The target was a TIGR02453 family protein from Caulobacterales: MTRSAFPGFAAADLAFLTGLAAHNDREWFTAHRAVYDERLKPTLSALIDALNGAFAARDLPLAGDPKKSVFRIHRDVRFSKDKRPYKTHVSATLTRDGQKLSPGLVYVHIEPEGGPAPAFDPETIDPLDPSTLPSAQAAETGYAGSGPFAAAGFYLSERPHIDAFRRAIVADPKGWAAVEKALTAKGLPLEPGEPTKRMPKGFEDQAGGPLEAALKRTRWLVRRPLTGTEIGGAGLADIIADFVADARPLLVFGWKALR

The starting nanobody, numbered sequentially along its chain, was: EVQLVESGGGVVQPGGSLRLSCAASGFTFSENWMSWVRQAPGKGPEWVSRISAFGRSKYYADSVKGRFTISRDNSKNTLYLQMNSLRPEDTALYYCARWDFDDRRIDSSSQGTLVTVSS

All structures and binding changes here were computed predictions, not measurements.

## Mutant 1: N32M and R56D

Together, N32M and R56D were predicted to stabilize the complex. The methionine brushed target L101, where asparagine had found no steady partner. Position 56 stayed against target P160, but now put a negative charge near target E158. These contacts did not readily explain the gain, but both mutations were carried forward in the incumbent, the best design so far.

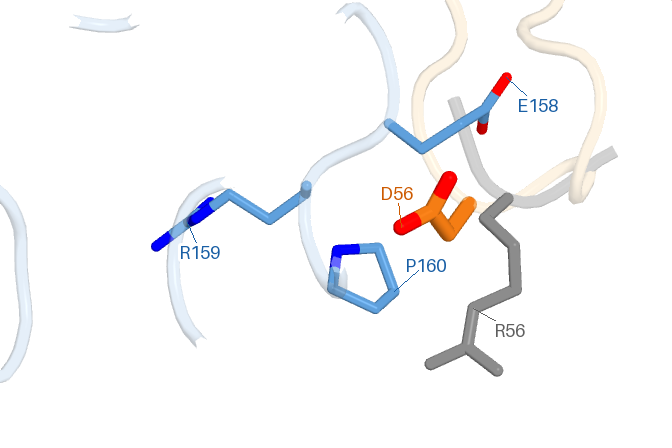
R56D beside target E158, R159 and P160, with the old side chain gray, the new one orange and target residues blue. Throughout, dashed lines are the polar contacts of just the one model drawn; the discussion ignores those that don't recur across predictions.

## Mutant 2: D56E

D56E left predicted stability essentially unchanged. The longer acid still rested on target P160 and no longer crowded the charge of E158, suggesting that this repulsion had cost little. The incumbent kept D56.

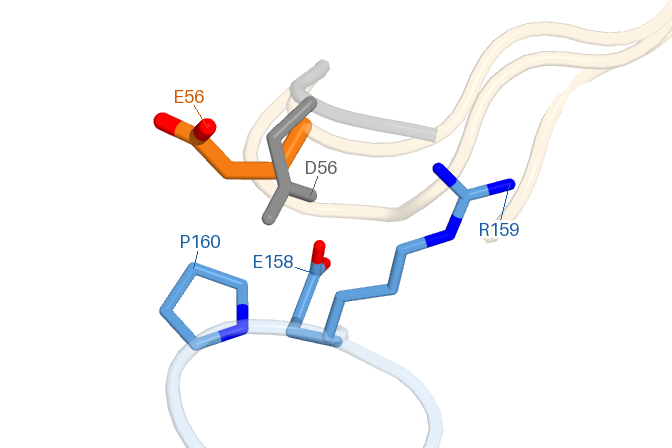
D56E beside target E158, R159 and P160.

## Mutant 3: F54D and D103E

Combining F54D with D103E was predicted to destabilize the complex severely, leaving no reliable pose. Binder F54 had lain against target E158, P160 and H161, while binder D103 formed a salt bridge with target R75. Replacing a ring with an acid beside E158, or lengthening the bridging side chain, could each have hurt.

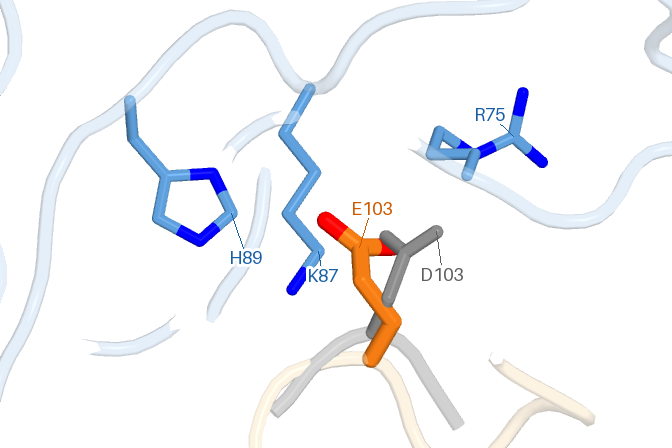
D103E with target R75, K87 and H89.

## Mutant 4: E31Q and R105S

Next came E31Q and R105S, which were predicted to stabilize the complex. Binder E31 had leaned on target Q99; in a shifted pose, glutamine hydrogen-bonded to target S102 and the backbone of K100 and L101. An amide can donate hydrogen bonds that a carboxylate cannot. Serine at 105 gave up a salt bridge to target D82, but removed a positive charge beside target R75. Either mutation might have helped, and both joined the incumbent.

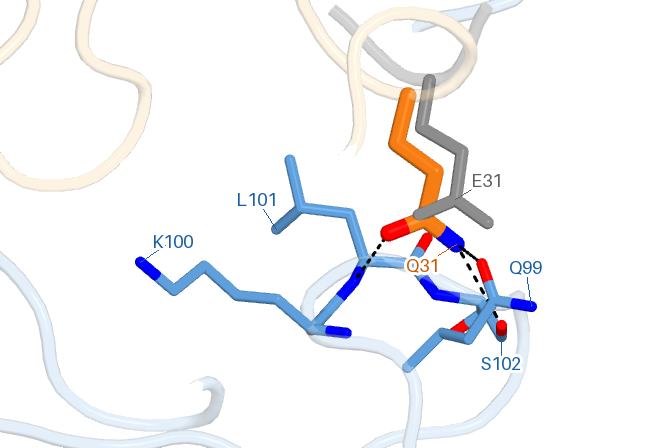
E31Q with target Q99, K100, L101 and S102.

## Mutant 5: F54M

On its own, F54M was predicted to destabilize the complex. Methionine still touched target E158 and P160, but lost H161 and the backbone hydrogen bond to E158. A flat, rigid ring apparently suited this helix edge better than a flexible chain, so F54 stayed.

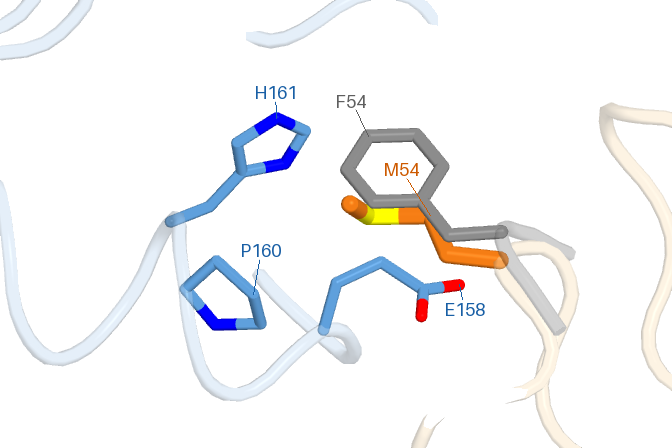
F54M with target E158, P160 and H161.

## Mutant 6: D56N and D107T

A large predicted destabilization followed D56N and D107T, and the binder could not be placed with confidence. In the incumbent, D56 had touched target P160, and the backbone of D107 had hydrogen-bonded to target R72. Removing an acid near that arginine may have mattered, though the contacts did not settle it.

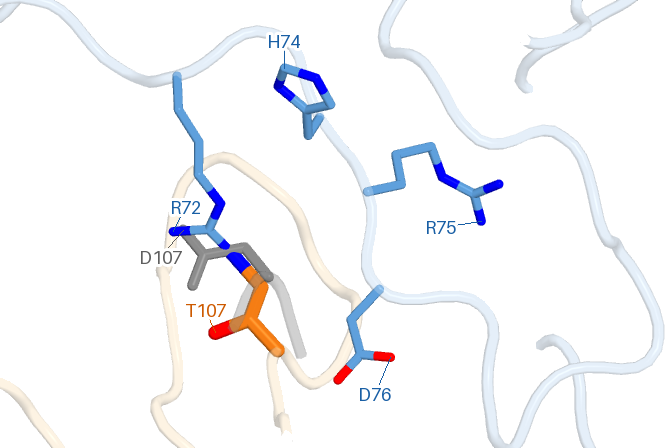
D107T with target R72, H74, R75 and D76.

## Mutant 7: A53H and D107R

A53H with D107R was predicted to destabilize the complex sharply, and no dependable pose emerged. Binder A53 had offered its backbone to target E158, where histidine may have been too bulky. Arginine at 107 would also have brought positive charge toward target R72.

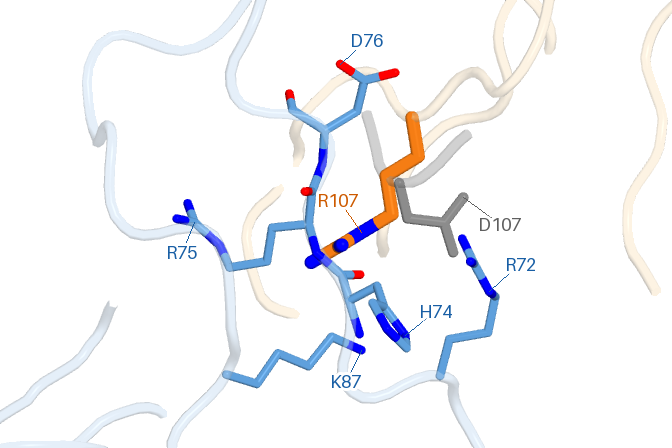
D107R, laid onto the earlier design's pose, with target R72, R75, D76 and K87.

## Mutant 8: Q31W and D107Q

The pair Q31W and D107Q was predicted to destabilize the complex greatly. Tryptophan exchanged the hydrogen bonds with target K100, L101 and S102 for contact with P103 and H161. Position 107 switched from target R72 to D76, and in the shifted pose binder I106 lost its backbone pairing with D76. The new contacts seemingly could not repay those losses.

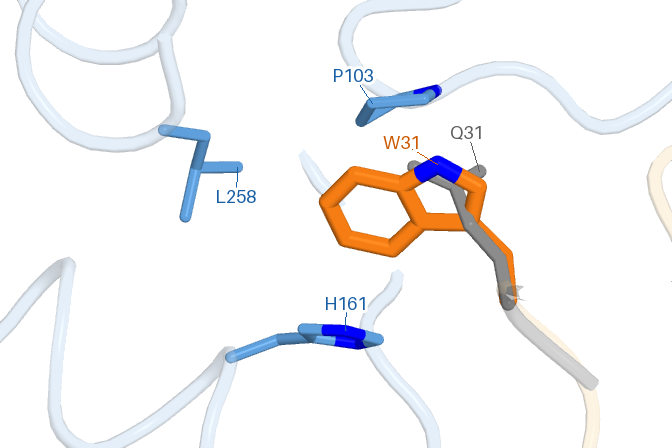
Q31W, with the old binder laid onto the new pose, near target P103, H161 and L258.

## Mutant 9: D103E and I106F

With D103E and I106F, the modelled complex was heavily destabilized and had no trustworthy pose. Binder D103 had paired with target R75, and binder I106 had nestled against target D76 and F79. Both replacements were larger and may have fitted this loop poorly. D103E had now appeared in two steep declines, though never alone.

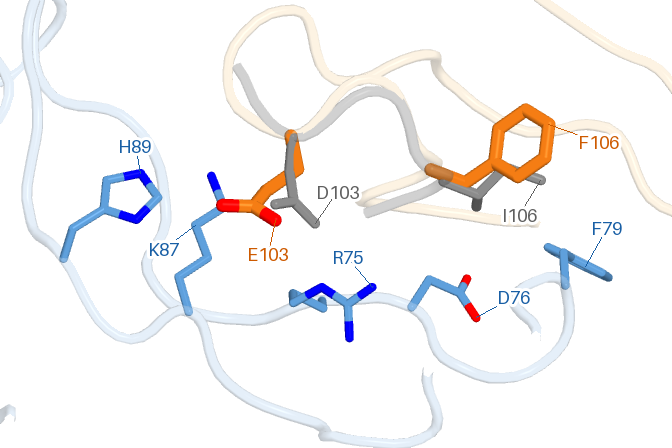
D103E and I106F with target R75, D76, F79 and K87.

## Mutant 10: D100N

The single mutation D100N was predicted to destabilize the complex drastically, leaving its arrangement uncertain. Aspartate had formed a salt bridge with target K87. Because asparagine has nearly the same shape but is neutral, charge was probably what mattered here.

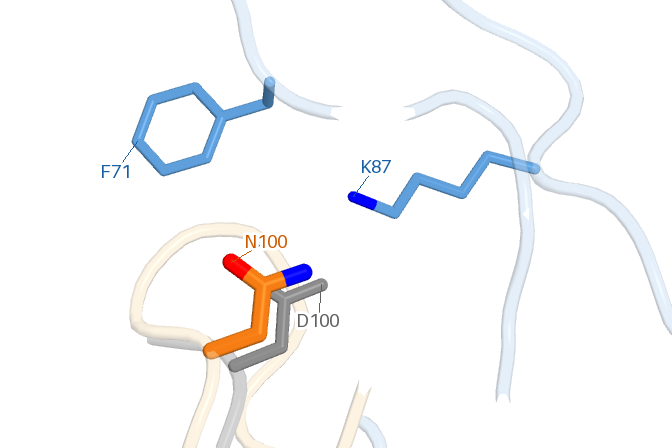
D100N with target F71 and K87.

## Mutant 11: S52H and D102M

S52H plus D102M brought a large predicted destabilization, with no credible pose. Binder S52 had only grazed target E158. Binder D102, however, had formed a salt bridge with target K87 and hydrogen bonds with H89 and the strand residues S91 and Y107. Methionine could not reproduce that polar network, a plausible cause, although the histidine may have contributed.

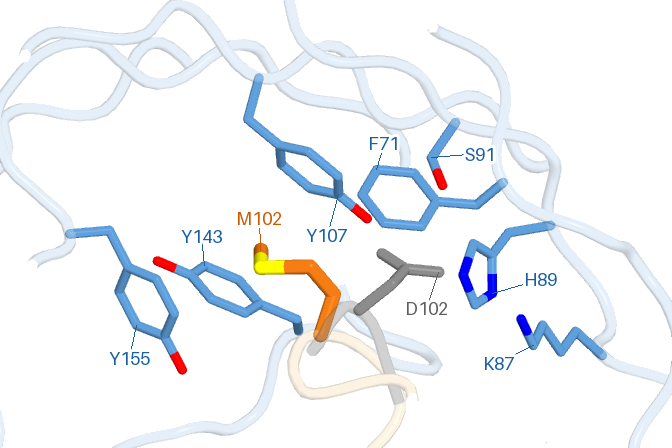
D102M with target F71, K87, H89, S91 and Y107.

## Mutant 12: S52H and D107N

Paired with D107N instead, S52H was again predicted to destabilize the complex strongly. Histidine pressed against target E158, while position 107 traded target R72 for D76. As the pose moved, binder Q31 lost target L101, and binder I106 lost its backbone bond to target D76. Neither mutation could be blamed separately.

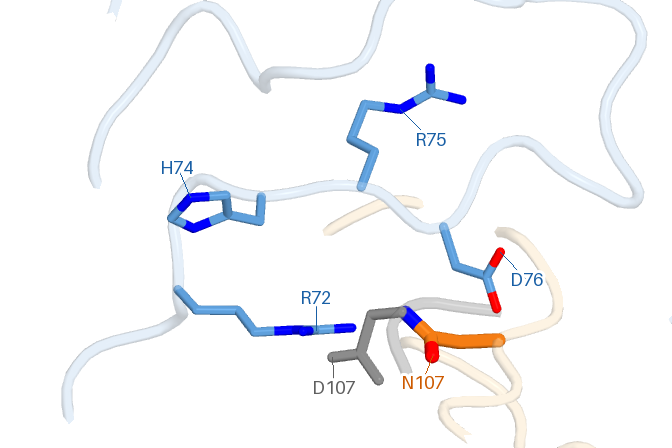
D107N with target R72, H74, R75 and D76.

## Mutant 13: W33H and D103Q

For W33H and D103Q, the prediction was a destabilized complex. Tryptophan had hydrogen-bonded to target S157 and E158, which the smaller histidine scarcely reached. Glutamine remained against target R75 and K87 but could not keep the salt bridge to R75. The pose shifted, and either loss might have been responsible.

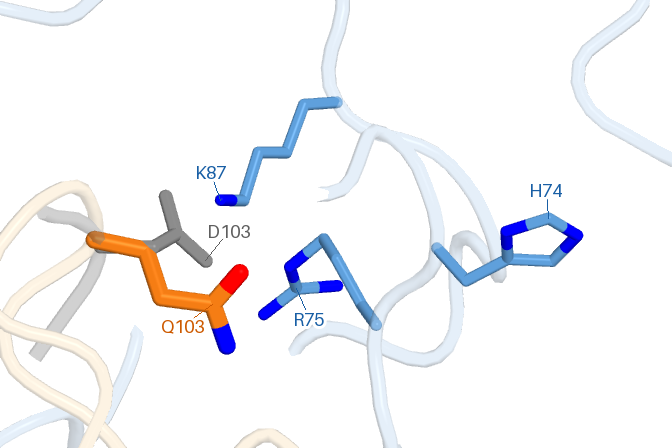
D103Q with target H74, R75 and K87.

## Mutant 14: I106W

I106W was predicted to stabilize the complex. Curiously, tryptophan only skimmed target D76 and F79, where isoleucine had made closer contact and a backbone bond. Elsewhere, binder D107 gained a salt bridge to target R72, and binder Y95 and F101 gained contact with target R78 and Y107, respectively, while binder S108 and S109 lost hydrogen bonds. The benefit may therefore have been indirect. W106 entered the incumbent.

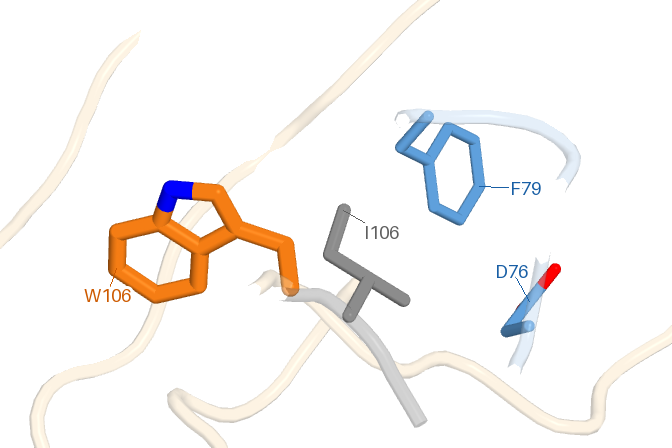
I106W with target D76 and F79.

## Mutant 15: R98Q and F101L

R98Q and F101L together were predicted to destabilize the complex severely, and no convincing pose remained. Binder R98 had sat near target R72, so neutralizing it should have eased repulsion. Binder F101 had fitted among target F71, L101, Y107 and Y155. Losing its ring from that largely aromatic pocket seemed the likelier cause, though it was not tested alone.

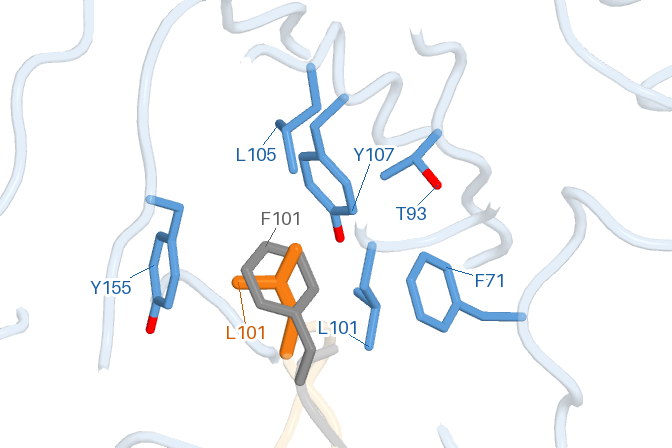
F101L with target F71, L101, Y107 and Y155.

## Mutant 16: S52L and F54K

S52L with F54K was predicted to destabilize the complex by a wide margin. Leucine settled against target E158, but lysine hardly touched E158 and H161 and lost P160. Binder W33 also lost its hydrogen bond to target E158. Offering that glutamate an opposite charge apparently did not compensate.

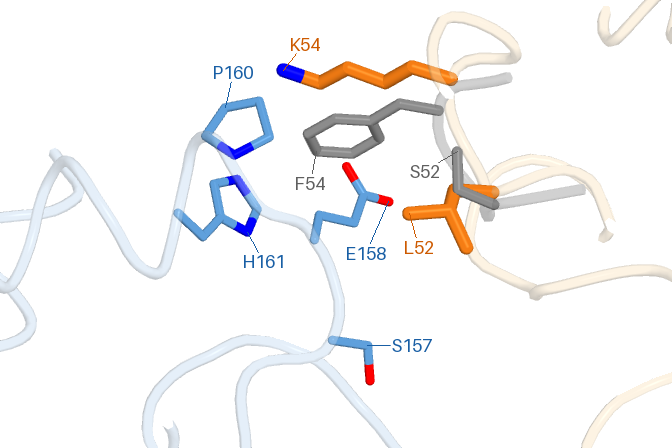
F54K and S52L with target S157, E158, P160 and H161.

## What the predictions favored

The best design was mutant 14, carrying E31Q, N32M, R56D, R105S and I106W. Its complex was predicted to be far more stable than the starting one, with moderate confidence in the modelled interface.

Its sequence was: EVQLVESGGGVVQPGGSLRLSCAASGFTFSQMWMSWVRQAPGKGPEWVSRISAFGDSKYYADSVKGRFTISRDNSKNTLYLQMNSLRPEDTALYYCARWDFDDRSWDSSSQGTLVTVSS

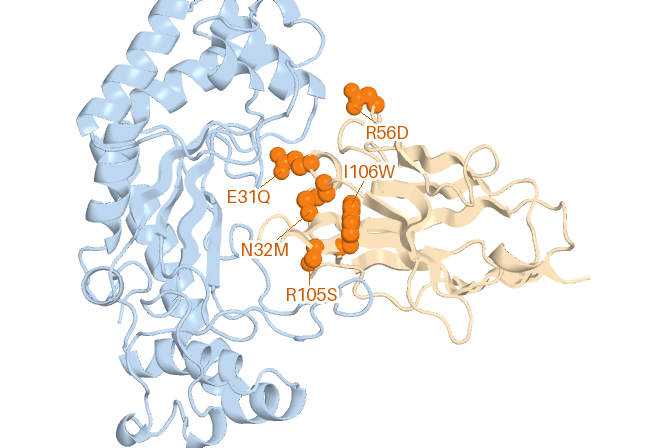
The final complex, with the target pale blue, the binder pale orange and side chains that differ from the start as orange spheres.

The predictions favored a binder with aspartates facing the target's basic loops: D100 and D102 at target K87, D103 at target R75, and D107 at target R72. Of these, only D100 was tested alone. They also favored aromatic binder residues: F54 against target P160 and H161, W106 near target F79 and, on the evidence of paired mutations, F101 in the aromatic pocket and W33 beside target E158. Binder Q31, with its hydrogen bonds to target L101 and S102, was favored together with a small, neutral S105, while position 56 accepted either acid.

The changes to avoid were neutralizing the binder's D100 or replacing its ring at 54 and, less certainly, altering the aspartates at 102, 103 and 107 or adding bulk at 31, 52 and 53.